A binder for this site on the DUF6973 domain-containing protein from Nocardioides faces two kinds of chemistry at once. Leucines, valines and alanines offer a greasy helical surface, while the arginines among them need water or polar partners. The problem is to cover the hydrocarbon without leaving those charges unsatisfied.

Target sequence: MPLHVARLYRAARGAGASRRAALDALLVSALALLRSATGVAERPGLRNACRHFAWQACLTARHGEDLASAVAEEQERGSTRAEDSAVDRHNNGVGRRYGELHAEALRAMPVRRAVTLLCDAALPMWRSGELQVVAPVRHRHR

Starting minibinder, 65 residues: QLLEAITEIADFIDSLDEEELDDFYEYLKEFKKYDFFYDDDDDDLFDEFFDYLGFALKKKRKKLK

The predicted pose of the binder on its target:
């Protein structure tokens, strides 16, 4: 899914974030996109789940759930498929809960290290069933 | 993916007014200073991304001045 940088920044500002917090949210989103593309999984669906999880966990830890949710909703406004959006919203929620639970530890490390750790955590969370990928159609592999 | 991130960042930088551009430039300088002290040599992709971002911001700032 494409990154909508300008829309994310303005959504964060509209939710009350300072310029610095909004820029941080944008950079976190870009880092999650980059890390999920190179370090997690062969499958596009798992990469997308990793990106949404890591992005939302990191934002929640750094800026709180309200800001993370506001930018996530702006990201989903561009989605044209309801089932993709439902999967993304689920994984966003898992990420926000994880980030809330681990906020102190995540804030104590450099952001690129936090994003990497979160992307790495996504695989066991998918294996445990906590993260979802877009369900394949009937003629796809199940 | 790096290309996708670069394209989105370029569009964002084009959307900034002069005051926003100055704020972003100063934020990125502070961000790089902090992140440099904790840099991990195994993270070349992030280094490339931040190098591009810094270059693009500096170039846009000079164009507006």
């Amino acid at each position: 899914m494409p990154l909508h940088v300008a829309r994310l920044y303005r959504a964060a500002r509209g939710a009350g974030a300072s310029r610095r917090a909004a820029l941080d949210a944008l950079l976190v989103s870009a880092l999650a996109l980059l890390r999920s593309a190179t370090g997690v999984a062969e499958r596009p669906g798992l990469r997308n789940a990793c990106r949404h999880f890591a992005w939302q966990a990191c934002l929640t830890a750094r800026h709180g759930e309200d800001l993370a949710s506001a930018v996530a909703e702006e990201q989903e406004r561009g989605s044209t498929r309801a089932e993709d959006s439902a999967v993304d919203r689920h994984n966003n929620g898992v990420g926000r809960r994880y980030g809330e639970l681990h906020a102190e530890a995540l804030r104590a490390m450099p952001v690129r290290r936090a994003v990497t750790l979160l992307c790495d955590a996504a695989l066991p969370m998918w294996r445990s069933g906590e993260l979802q990928v877009v369900a394949p159609v009937r003629h796809r592999h199940r | 993916q790096l290309l996708e991130a670069i394209t989105e960042i370029a569009d964002f930088i084009d959307s900034l007014d002069e005051e926003e551009l100055d704020d972003f430039y100063e934020y990125l300088k502070e961000f790089k200073k902090y992140d440099f002290f904790y840099d991990d040599d195994d993270d070349d992709l992030f280094d490339e991304f931040f190098d591009y971002l810094g270059f693009a911001l500096k170039k846009k700032r000079k164009k507006l001045k």

All structures and binding effects here are computed predictions, not laboratory measurements.

Initially, the binder's first helix rests F12 against target V5, Y9 and L26. Its second sets Y27 against target L23 and L27, and its third brings F46 to target L31 and L34. Binder carboxylates pair with target R19 and R112. Every replacement is made in the binder, beginning from the running best.

## Round 1

The replacements D to E at position 23, K to E at position 32 and D to E at position 35 are together predicted to impair binding. Binder D23 and D35 originally form salt bridges with target R19 and R112. The variant cannot be placed reliably, so the cause is unclear.

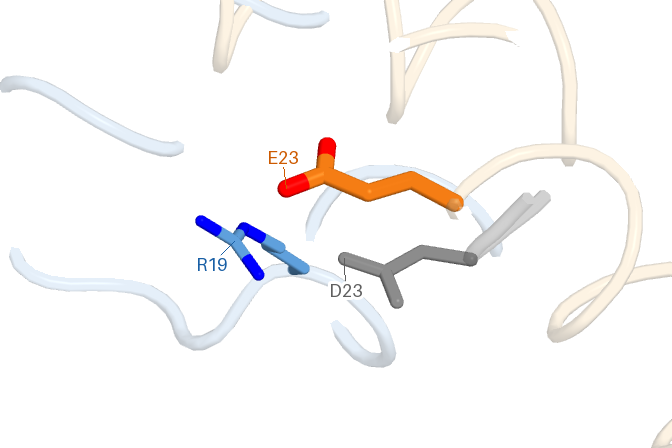
D to E at position 23 near target R19, overlaid on the earlier pose, with the old side chain gray, the new orange and the target blue. Dashes in these pictures mark polar contacts in a single prediction; only those that persist from model to model count as bonds in the text.

## Round 2

The calculation strongly disfavors E to K at position 19 with D to Q at position 23. Both original acids pair with target R19. No dependable pose emerges, but reversing one charge and removing the other plausibly turns attraction into repulsion.

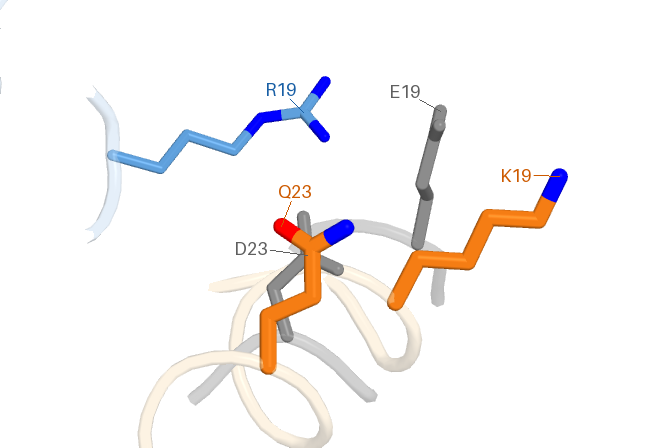
E to K at position 19 and D to Q at position 23 near target R19, on the earlier pose.

## Round 3

Combining D to E at position 23 with Y to G at position 27 is predicted to impair binding greatly. Binder Y27 lies against target R20, L23 and L27 and hydrogen bonds to D24. Glycine offers none of this and may loosen the helix, though the variant's placement is uncertain.

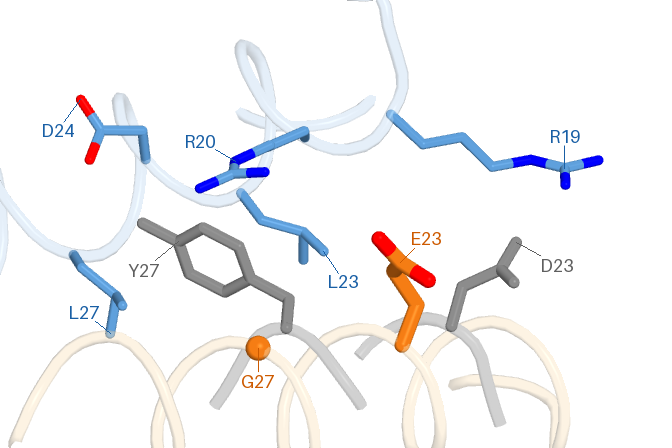
Y to G at position 27 and D to E at position 23 on the earlier pose, near target R19, L23, D24 and L27.

## Round 4

With E to S at position 30 and D to H at position 39, predicted binding is essentially unchanged. The serine hydrogen bonds to target R20, which the glutamate only grazes, while position 39 has no stable partner either way. The starting design remains the running best.

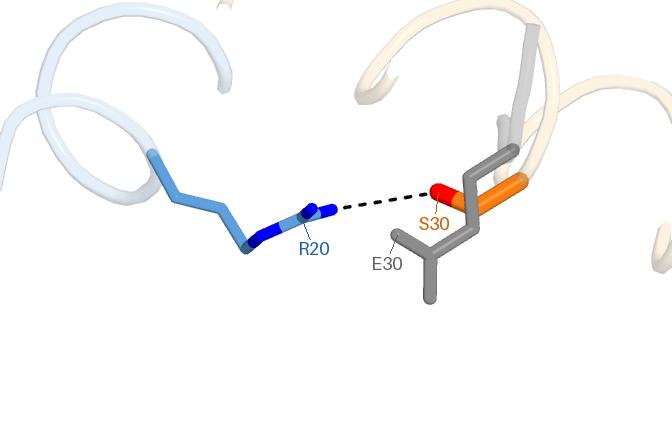
E to S at position 30 beside target R20.

## Round 5

On its own, D to E at position 35 is predicted to improve binding greatly and is carried forward. The aspartate's salt bridge to target R112 gives way to packing against P110, V111 and R112 and hydrogen bonds with the backbone of the latter two. One extra methylene apparently supplies the reach. This suggests that round 1 suffers from its other replacements or their combination.

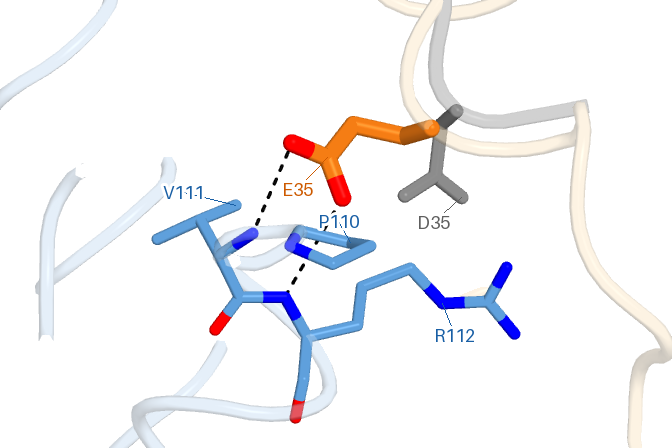
D to E at position 35 beside target P110, V111 and R112.

## Round 6

Changing S to W at position 15 is strongly disfavored by the calculation. A hydrogen bond to target R10 is exchanged for packing against A6, Y9 and R10, while binder L28 and F46 lose contact with target L27 and A30, respectively. The bulky ring may shift the other helices.

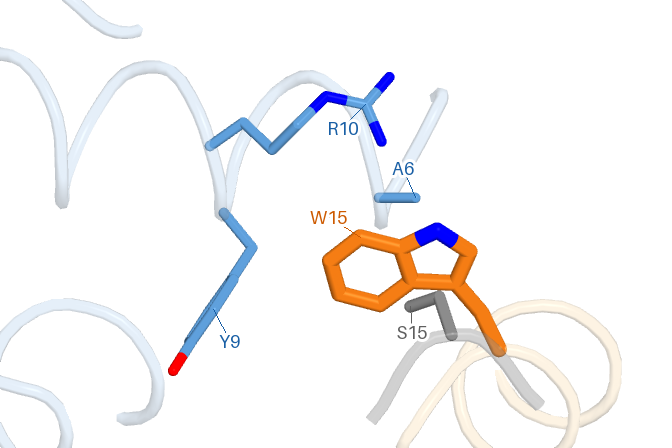
S to W at position 15 beside target A6, Y9 and R10.

## Round 7

Together, F to Y at position 31 and E to D at position 35 are predicted to impair binding severely. The new ring still meets target L27 and V111, but the shorter acid trades its backbone hydrogen bonds for a salt bridge to target R112. Round 5 makes that reversal the likelier cause.

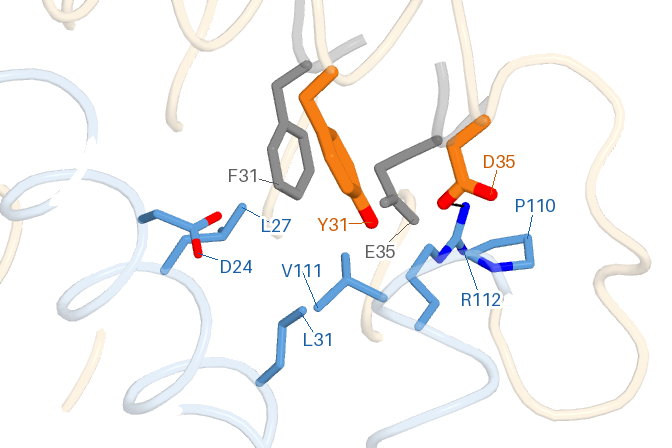
F to Y at position 31 and E to D at position 35 near target L27, V111 and R112.

## Round 8

The calculation favors D to E at position 40 with D to N at position 43, and both enter the running best. Position 40 only brushes target R112 before and after. Binder N43, unlike the aspartate, hydrogen bonds to the backbone of target L31 and rests against R35. An amide can donate a hydrogen bond where a carboxylate cannot, which may explain the gain, although neither replacement is tested alone.

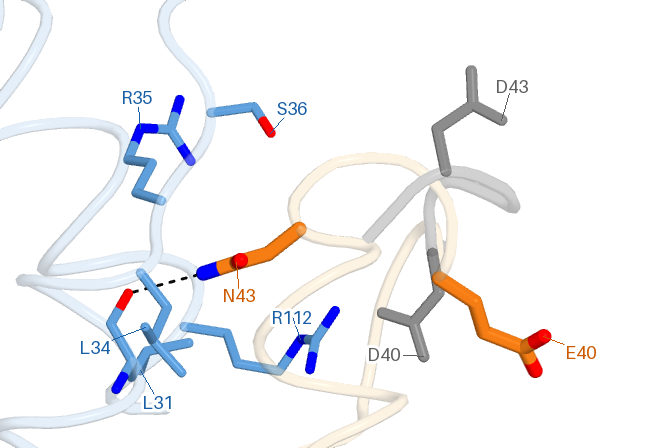
D to E at position 40 and D to N at position 43 near target L31, R35 and R112, with the old binder on the new pose.

## Round 9

Pairing E to A at position 30 with E to K at position 35 is predicted to impair binding sharply. In the running best, these acids pair with target R20 and R62, respectively. The variant has no trustworthy pose, but neither new residue could keep those salt bridges.

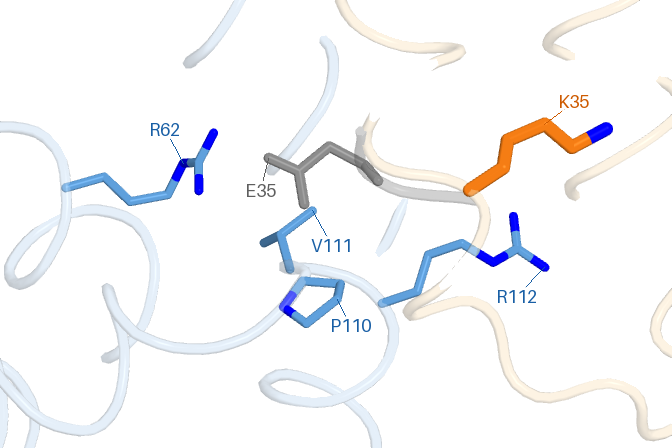
E to K at position 35 near target R62, V111 and R112, on the earlier pose.

## Round 10

Replacing Q with S at position 1 makes no appreciable difference to the calculation and is not kept. Only a glancing contact with target M1 disappears.

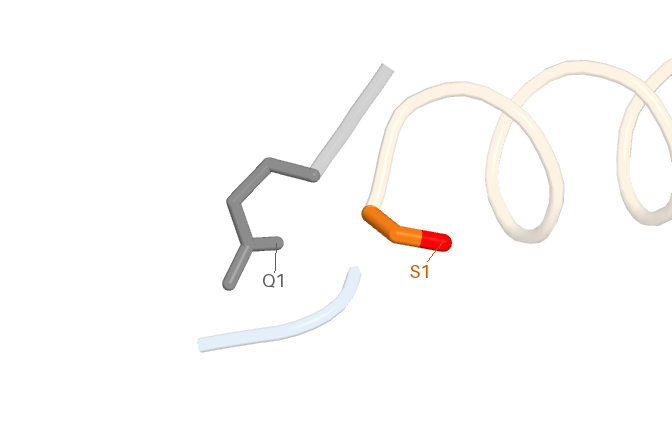
Q to S at position 1, with the old binder on the new pose and no target residue close enough to draw.

## Round 11

The pair F to K at position 36 and F to S at position 46 is heavily disfavored by the calculation. Position 36 loses contact with target R112, and position 46 gives up target A30 and L31 for a hydrogen bond to R112. That polar contact probably cannot repay the lost hydrophobic burial.

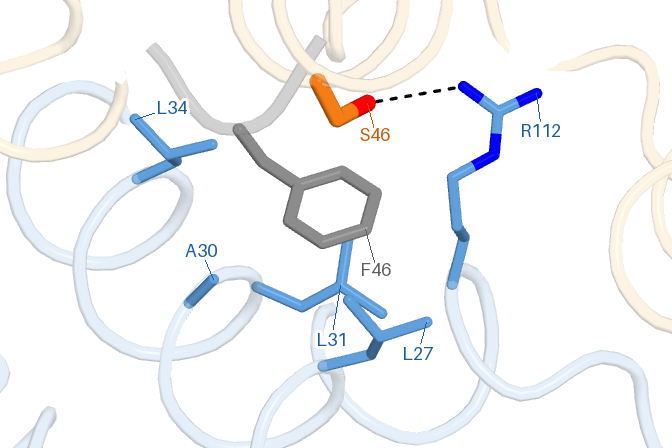
F to S at position 46 near target A30, L31 and R112.

## Round 12

The single replacement F to Q at position 50 is predicted to impair binding greatly. The phenylalanine covers target L27, and with glutamine the binder finds no convincing pose. A polar amide seems ill suited to this leucine surface.

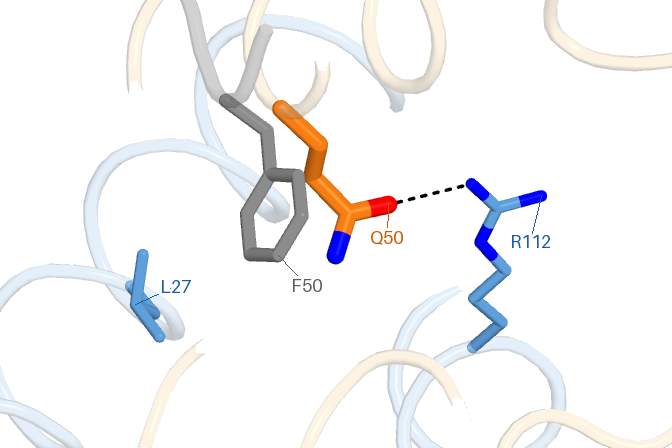
F to Q at position 50 near target L27 and R112.

## Round 13

The calculation strongly disfavors E to R at position 4 with E to Q at position 20. Binder E4 hardly reaches target P2, whereas E20 hydrogen bonds to target Y9 and pairs with R13. The new pose is unresolved; losing negative charge near an arginine-rich surface is one possible explanation.

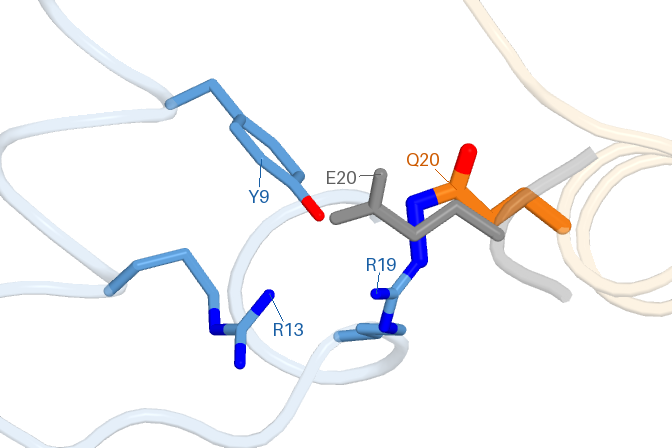
E to Q at position 20 near target Y9, R13 and R19.

## Round 14

Combining A to V at position 5 with L to A at position 45 is predicted to improve binding, giving a new running best. The valine has no stable target contact, while the alanine settles against target L34, which the leucine only skims. Binder D41 gains a salt bridge to target R112. A smaller side chain may allow a closer approach, but the two effects cannot be separated.

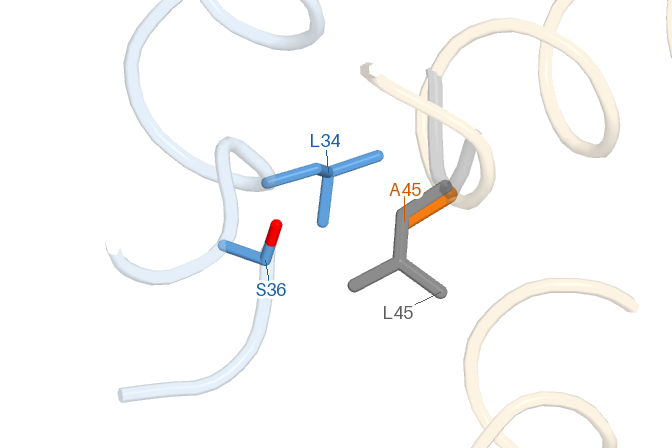
L to A at position 45 near target L34 and S36.

## Round 15

The trio S to P at position 15, F to I at position 36 and A to L at position 45 is strongly disfavored by the calculation. No reliable pose is available. Proline may disrupt the first helix, and restoring leucine may spoil the fit against target L34.

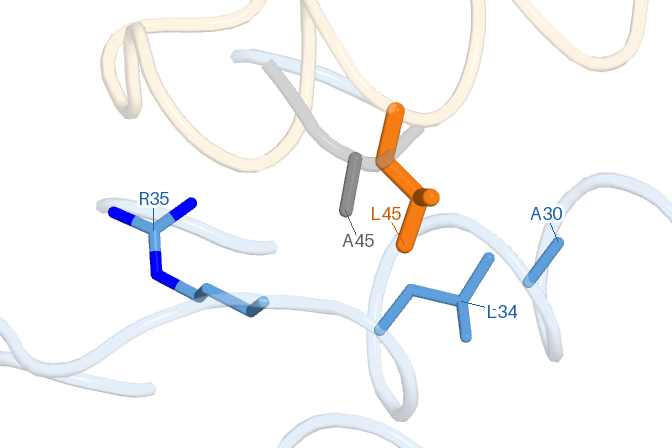
A to L at position 45 near target A30, L34 and R35, on the earlier pose.

## Round 16

Together, I to F at position 9, D to E at position 23 and L to F at position 28 are predicted to improve binding, and all are kept. Where isoleucine just grazes target V5, binder F9 lies against target V5, L26, L27 and A30. Position 23 switches its salt bridge from target R20 to R19, and position 28 loses target L27. Fuller coverage of the hydrophobic patch is a plausible, though unisolated, source of the gain.

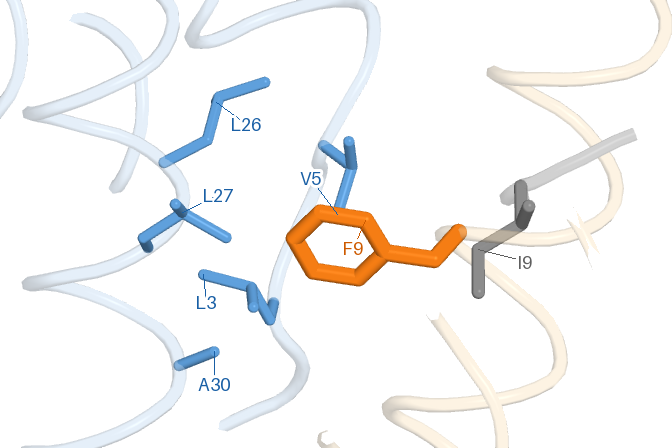
I to F at position 9 among target V5, L26, L27 and A30.

## Round 17

The calculation disfavors Y to V at position 38 with L to F at position 53. Valine keeps target R112 and adds P110, but loses the tyrosine's contacts with R113 and T116. Binder F53 reaches target L23 and L27 as binder F12 and F9 lose them, so it may merely displace existing packing.

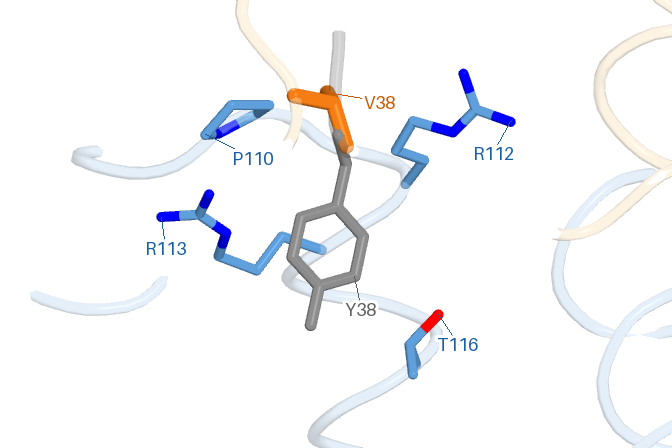
Y to V at position 38 near target P110, R112, R113 and T116.

## Round 18

After F to L at position 46, predicted binding stays about level, and the running best keeps phenylalanine. Both side chains contact target L31, L34, R35 and R112, suggesting that hydrophobic bulk matters more here than aromaticity.

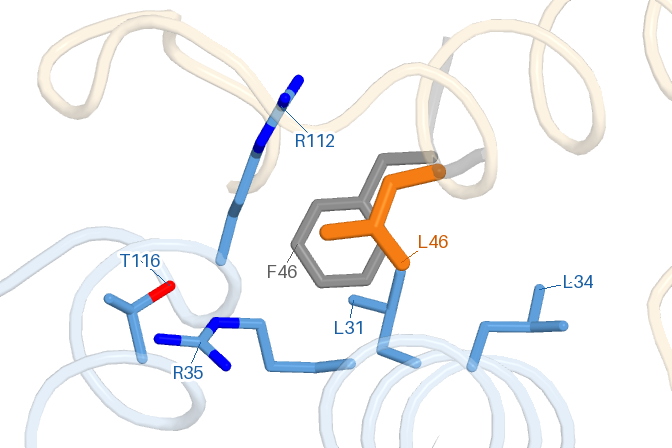
F to L at position 46 among target L31, L34, R35 and R112.

## What the target wants

The best design overall comes from round 16 and is predicted to bind far better than the start.

Final sequence: QLLEVITEFADFIDSLDEEELDEFYEYFKEFKKYEFFYDEDDNDAFDEFFDYLGFALKKKRKKLK

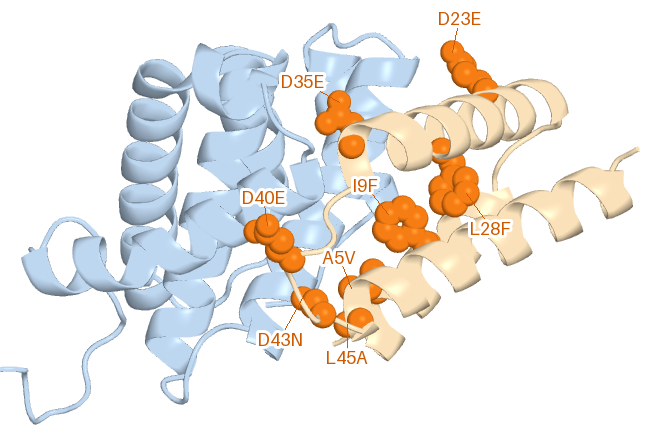
The final complex, with the target pale blue, the binder pale orange and side chains that differ from the start as orange spheres.

The predictions favor a broad hydrophobic face. Binder F9 and F12 cover target V5 and L26; binder F24, Y27 and F31 surround target L27; and binder F46, F49 and F50 cover the patch around target L31 and L34. Leucine serves about as well at position 46, but glutamine at position 50 is strongly disfavored.

Around this face, the predictions favor acids facing arginines: binder E19 and E23 at target R19, binder E30 at target R20, and binder D41 and D47 at target R112. The clearest single gain is glutamate at position 35, apparently long enough to reach the target backbone at V111 and R112. Asparagine at position 43 and alanine at position 45 also belong to favored designs, though each arrives with another replacement.

The calculations argue against tryptophan at position 15 and, with less certainty about individual causes, against removing or reversing interface acids, making the hydrophobic face polar, and putting glycine or proline into the contacting helices.